Reading a minibinder's interface with an aldehyde-activating protein

The binder covers a surface of strands and loops on an aldehyde-activating protein from Alphaproteobacteria, where nonpolar side chains lie among charged ones. It has 89 residues and meets this surface mainly with its second and third helices. Every structure and binding outcome here is computed, and nothing is measured.

Target sequence: MRYKTQNDPLRVTIYHCKFCQRATGAAYMVEPIFRETDLQITKGSSAAYDHCSGGSGKLVHIHFCAVCGTKLYLTFERFADVCGVFAGTFDDPNWFDIKPENSKHIFIDVARHETILPPNVACFSEHAMRNDGTPLEPVVFDQPQIVSSRPL

Starting binder: GDPHLEAMLREARDYPEARELIRLLHDAARRFVRQNGARSSPASKEGYIAHQKGYLLVFLQVRFWGMPPELARRLAEMMREATAALFRQ

Here is the predicted structure of the unmutated complex.
């Protein structure tokens, strides 16, 4: 499956929830967010699987390659005009930068143990906002944090 | 009251929903500063300030389809400055 994007990601979410761990088969998802119109699939065909978000009750549409099964990107009932890409599926996974001003970590309470959370970036125990869009307060660490069984 | 907030609201005068989000984010920043204080490390302050800019920018570009992109970027930069100013007070 091939993608073409017209712009840099609007934001990059480092998503530690258990759904993202299972969906990627990895410790977390690196999820650059784009306007749906900025992402063009240039090769391949896709299918979709609908996941009901436990937090919002809204659907998350998981798009995957119908031929090989690779998960490609997410679209959202809650946010109809954006998509979140599984960053590892880009031909060059480093074509965009991850910076404090363009990123956040969410669901850090269930992150894989021994994960190092960066300083200088907003981290949240769950989502960064309530379903109504009300902003939630982040924790912003001064030093790298190692996820463990004991809070620091 | 806060001149940074008033400047942002003036810039967003034609976008009522954006004005409400700006107020919510500014109030969240005041609470964060109150709870964490001016004694937050430079790293913690910089990370929160960057987050406030990024949050506003994403929502302005996604939720407010008629807003010119340059206005969205300007408002996000103003939020960064407003948040930084709260840590200096």

Each design is compared with the template, the best binder so far, which is initially the starting sequence. All substitutions are in the binder.

Design 1. Do S44->W and Y55->N cost any predicted binding? On helix 3, S44 rests against target V140 and hydrogen-bonds to its backbone, while Y55 lies on target M129 and P135 and bonds to the G133 backbone.

Result: Yes, much predicted binding is lost, and no reliable pose emerges. Tryptophan may crowd the site, or asparagine may fall short of tyrosine's partners.

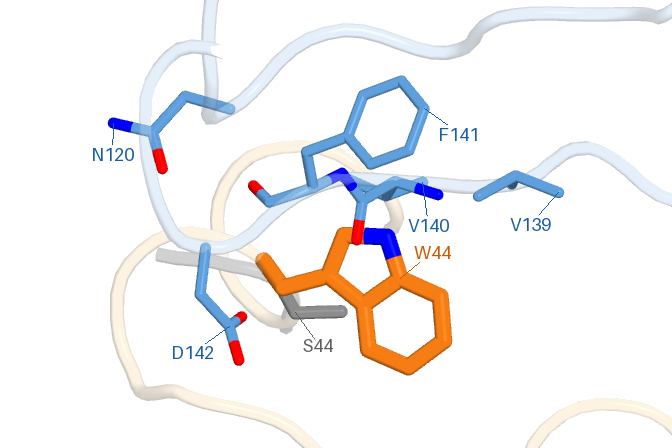
S44->W is overlaid on the template's pose near target V140 and D142, with the old side chain gray, the new one orange and target residues blue. The close-ups each come from a single predicted structure, whose polar contacts are dashed; the description keeps to bonds found in a majority of the models.

Design 2. Does G47->V do anything to predicted binding? This helix 3 glycine only grazes target N120, V121 and V140.

Result: Yes, it greatly weakens modelled binding, leaving the placement uncertain. The helix probably passes too close to the target here to admit a branched side chain.

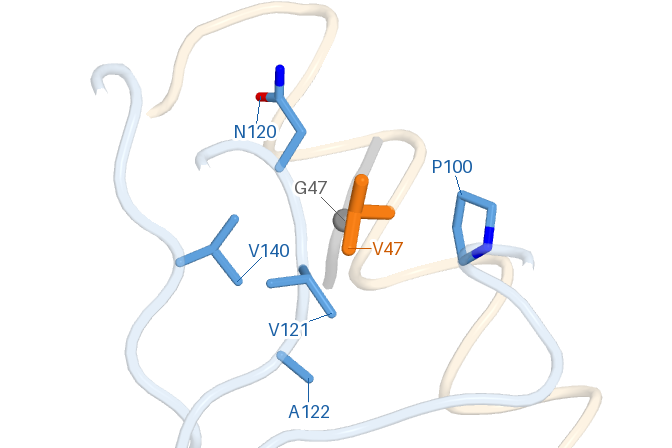
G47->V is shown with target N120, V121 and V140.

Design 3. How does L25->S compare with the template? L25, on helix 2, leans on target P135.

Result: It probably matches the template, which is kept. Serine only brushes P135, and binder A50 loses contact with target P100, so neither contact seems essential.

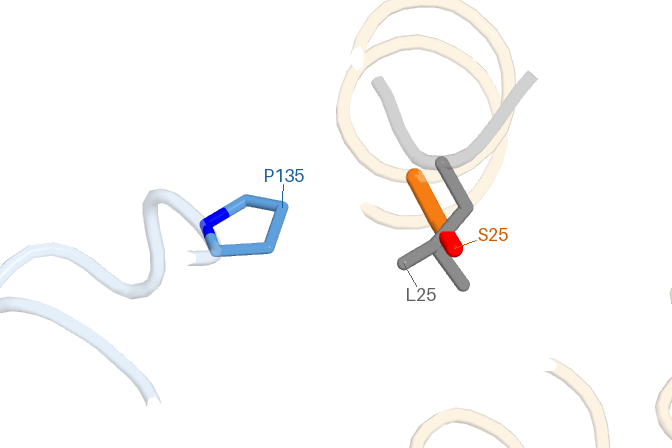
L25->S is shown beside target P135.

Design 4. Would L24->F disrupt predicted binding? L24, also on helix 2, just reaches target P135.

Result: Yes, predicted binding is weaker, and the pose is unresolved. A rigid aromatic ring may fit this margin less readily than leucine.

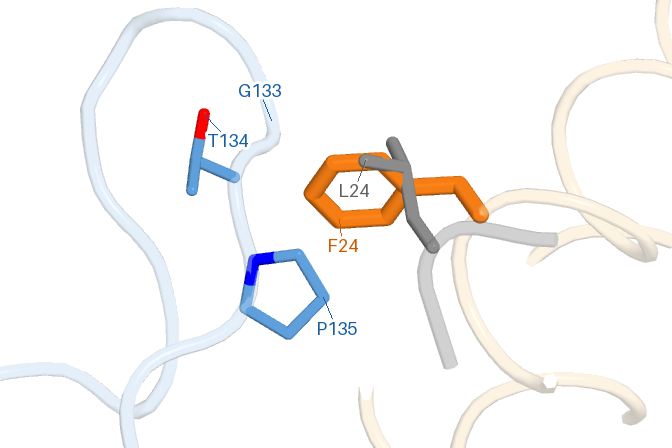
L24->F is shown with target G133, T134 and P135.

Design 5. How does A50->T with Y55->Q fare? On helix 3, A50 nestles against target P100 and E101, and Y55 contacts target M129, G133 and P135.

Result: It fares far worse in the prediction, with no dependable pose. Threonine's branch could crowd a snug site, and glutamine gives up the ring's packing, but the effects cannot be separated.

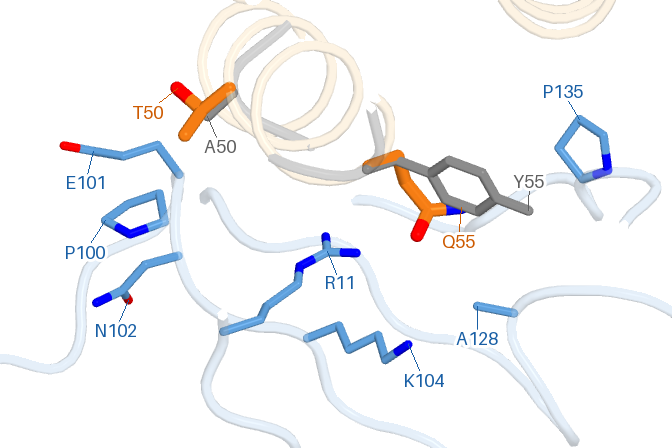
A50->T and Y55->Q are overlaid on the template's pose near target P100, E101 and P135.

Design 6. Is the variant with H51->F and Q61->A predicted to bind better? On helix 3, H51 hydrogen-bonds to target R11 and lies against A122 and F124, while Q61 touches target L10.

Result: No, it is predicted to be far worse and cannot be placed reliably. Both side chains lose their polar groups, though this pair alone cannot show which change matters.

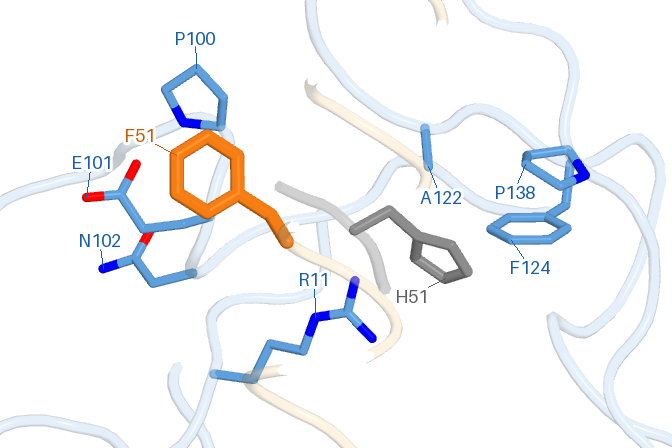
H51->F is overlaid on the template's pose near target R11, A122 and F124.

Design 7. Do L24->R and G54->L cost any predicted binding? L24 skims target P135, and G54, on helix 3, lightly touches target R11 and E101.

Result: Yes, the predicted loss is large, with no settled pose. Leucine may lack room where glycine sat, although the new charge at 24 could also contribute.

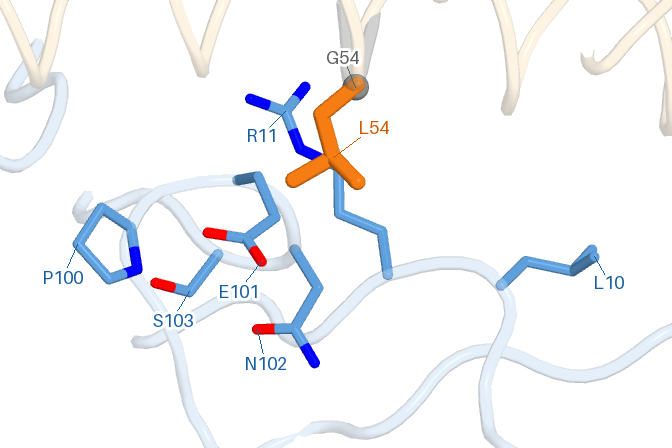
G54->L is overlaid on the template's pose near target R11 and E101.

Design 8. Do L21->Q and W65->P change predicted binding at all? L21, on helix 2, has no lasting target contact, and W65, in the loop after helix 3, rests on target D81.

Result: Yes, they greatly strengthen predicted binding, and both enter the template. Q21 hydrogen-bonds to the backbone of target G133, while P65 grazes target R35. Binder S41 loses its bond to target D142, and binder F59 its contact with target M129. Glutamine may anchor helix 2 and proline may steady the loop, but neither is tested alone.

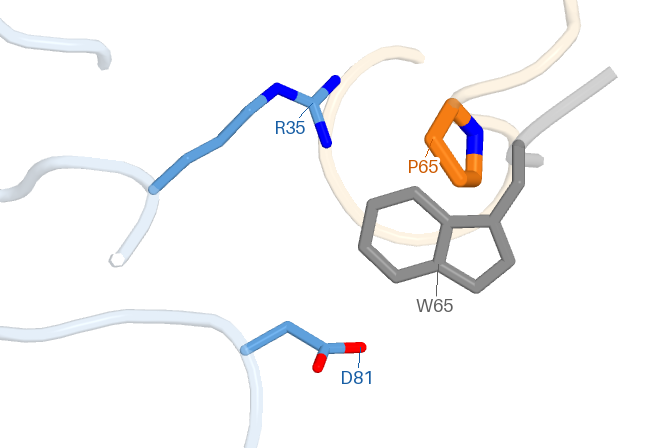
W65->P is shown with target R35 and D81.

Design 9. How do S44->F and Y55->L compare with the new template? S44 touches target V140 and bonds to its backbone, and Y55 covers target M129 and P135.

Result: The variant probably underperforms. F44 touches V140 without the hydrogen bond, and L55 keeps only M129. Helix 2 contacts also shift, with binder A28 replacing L24 against P135. The added nonpolar bulk at 44 apparently does not repay what is lost.

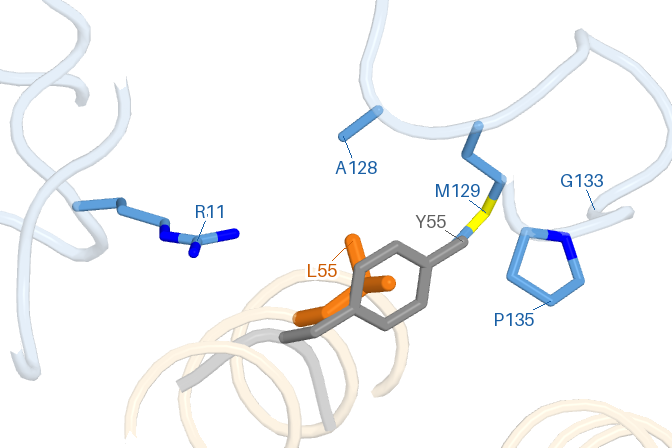
Y55->L is shown with target M129, G133 and P135.

Design 10. Would V58->F disrupt predicted binding? V58, on helix 3, sits against target L10 and R11.

Result: No, it enhances predicted binding and joins the template. F58 keeps those partners and also reaches target I33. The larger ring probably buries more of this patch of strands.

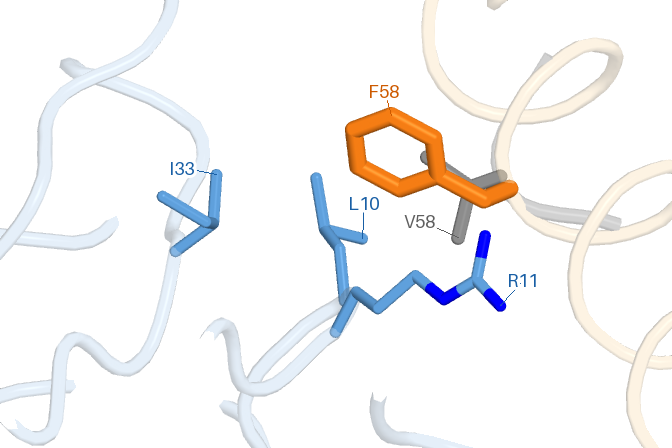
V58->F is shown with target L10, R11 and I33.

Design 11. How does H51->Y with F58->L fare? H51 bonds to target R11 and touches A122 and F124, while F58 spans target L10, R11 and I33.

Result: It is predicted to fare far worse. Y51 lies against target R11, K104, A122 and F124 but lacks the hydrogen bond, and L58 misses I33. Reduced coverage at 58, an awkward tyrosine at 51, or both may outweigh new helix 2 contacts with target E137 and P138.

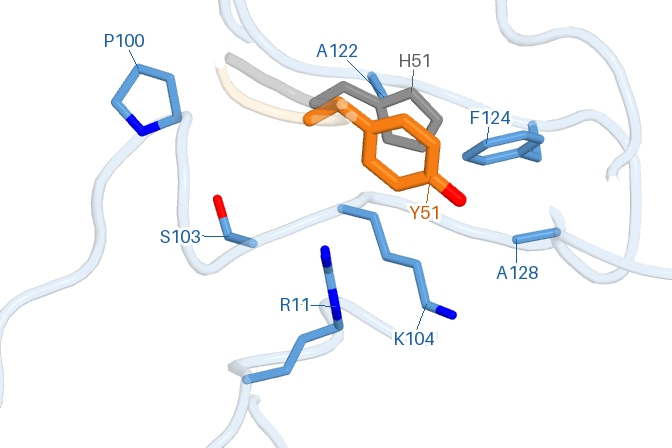
H51->Y is shown with target R11, K104, A122 and F124.

Design 12. Are Q21->R and L71->E predicted to make a better binder? Q21 bonds to the backbone of target G133, and L71, on helix 4, makes no persistent target contact.

Result: No, the prediction is comparable, so the template stays. R21 keeps the bond and presses against G133, suggesting that either long hydrogen-bond donor serves. E71 remains uninvolved. Binder N36 gains a bond to target E137 and binder A43 meets target D142, without evident benefit.

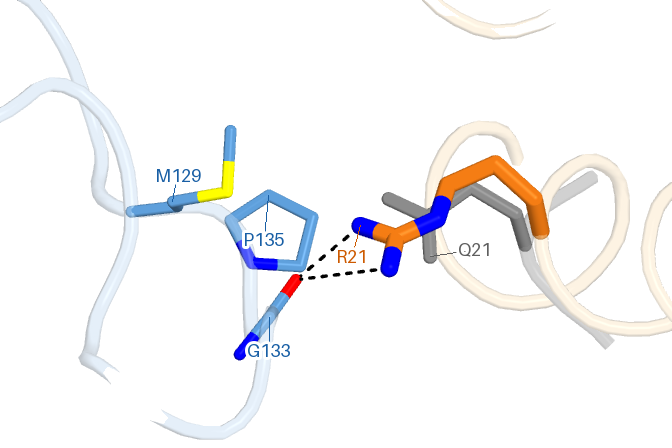
Q21->R is shown with target M129, G133 and P135.

Design 13. Does F58->D cost any predicted binding? The ring covers target L10, R11 and I33.

Result: Yes, predicted binding falls. D58 touches only R11 and forms no salt bridge with it. This site seems to reward nonpolar coverage more than an opposite charge.

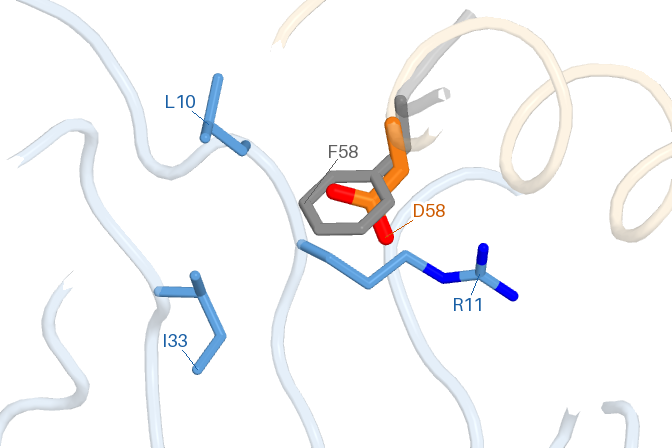
F58->D is shown with target L10, R11 and I33.

Design 14. Do A50->I and Q61->N do anything to predicted binding? A50 meets target P100 and E101, while Q61 touches target L10 and bonds through its own backbone to target R35.

Result: Yes, they weaken it sharply in the model. N61 retains those contacts, but I50 loses P100, and the backbone of binder G47 loses a hydrogen bond to target N120, although binder A28 gains target P135. Isoleucine may wedge helix 3 away, an inference this pair cannot confirm.

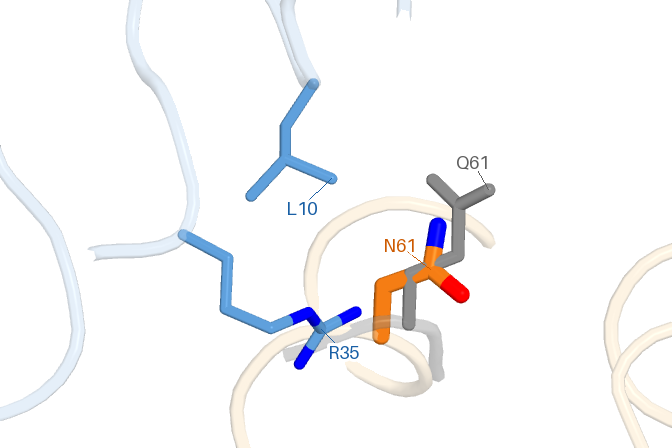
Q61->N is shown with target L10 and R35.

Design 15. How do H51->F and Y55->E compare with the template? H51 bonds to target R11 and rests on A122 and F124, and Y55 now touches just target M129.

Result: The variant probably underperforms by a wide margin, and its pose is unreliable. Losing histidine's bond, exchanging a ring for a charge, or the combination could be responsible.

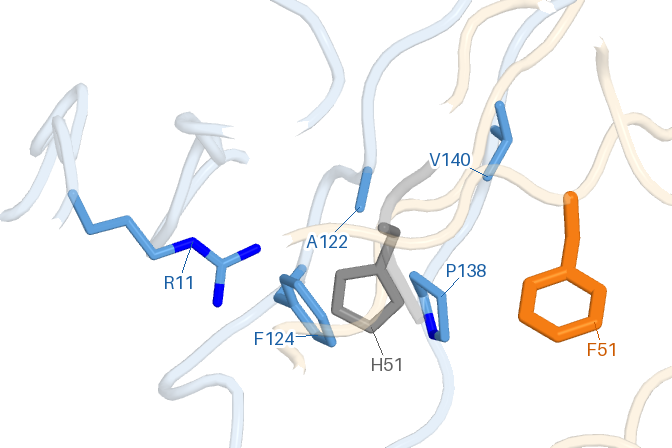
H51->F is overlaid on the template's pose beside target R11, A122 and F124.

Design 16. Would H51->F alone disrupt predicted binding? Histidine's target partners are again R11, A122 and F124.

Result: No, modelled binding looks undisturbed, and the template is unchanged. F51 gives up the R11 bond but lies against target K104, A122 and F124. Binder A28 and F32 gain contacts, while Q61 leaves target L10. Packing may offset the lost bond. The drop in design 15 therefore depends on Y55->E, at least alongside F51.

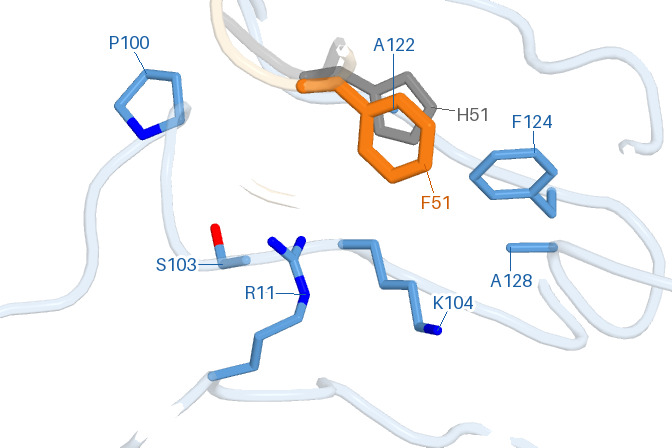
H51->F is shown with target R11, K104, A122 and F124.

Design 17. How does Q35->R with Y55->E fare? Binder Q35, on helix 2, has no regular target partner, and Y55 rests on target M129.

Result: It fares better in the prediction, and both substitutions enter the template. Binder R35 forms a salt bridge with target E137, and E55 bridges to target R11 and K104 while keeping M129. Binder A28, F32 and N36 gain contacts with target P135, P138 and E137, respectively. Complementary charges probably help, though the credit cannot be divided. Given design 15, glutamate at 55 may need H51 nearby or support from binder R35.

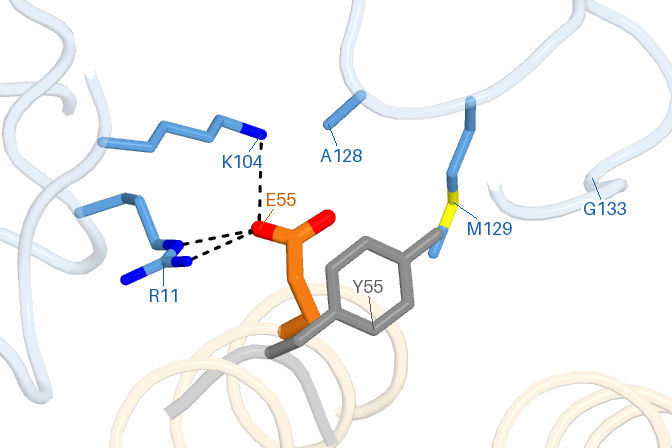
Y55->E is shown with target R11, K104 and M129.

Design 18. Is the P65->Y variant predicted to be the better binder? The loop proline makes only glancing contact with target R35.

Result: No, it is predicted to be far worse. The binder adopts a different pose, in which Y65 has no stable target contact. Direct contacts explain little here, and proline's restraint on the loop may be what matters.

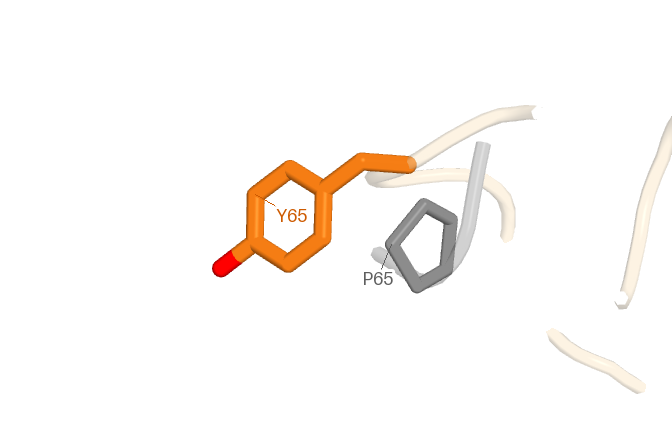
P65->Y is shown with the template laid onto the new pose and no target residue close enough to draw.

The best binder overall is design 17, predicted to bind far better than the start. It carries L21->Q, Q35->R, Y55->E, V58->F and W65->P.

Final binder: GDPHLEAMLREARDYPEAREQIRLLHDAARRFVRRNGARSSPASKEGYIAHQKGELLFFLQVRFPGMPPELARRLAEMMREATAALFRQ

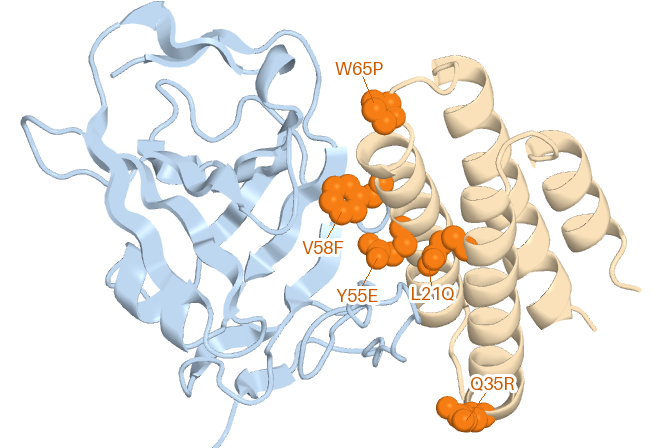
The final complex shows the target in pale blue and the binder in pale orange, with side chains that differ from the start as orange spheres.

Along binder helix 3, the predictions favor phenylalanine at 58 over target L10, R11 and I33, and histidine at 51 against target R11, A122 and F124. Phenylalanine at 51 is tolerated while 55 is tyrosine. Glutamate at 55 pairs with target R11 and K104, and is favored in the company of binder H51 and R35. On helix 2, the favored designs have a long hydrogen-bond donor at 21 for the backbone of target G133 and arginine at 35 for target E137, with nonpolar residues between them covering target P135 and P138. Proline is preferred at loop position 65.

The predictions disfavor valine at 47, phenylalanine at 24, aspartate at 58, tyrosine at 65, and F51 together with E55. They also favor keeping binder S44, A50 and G54 small, though that evidence comes only from paired substitutions. The modelled target appears to want a helix that lies close through small residues, with a large ring where there is surface to cover and charges where they have partners.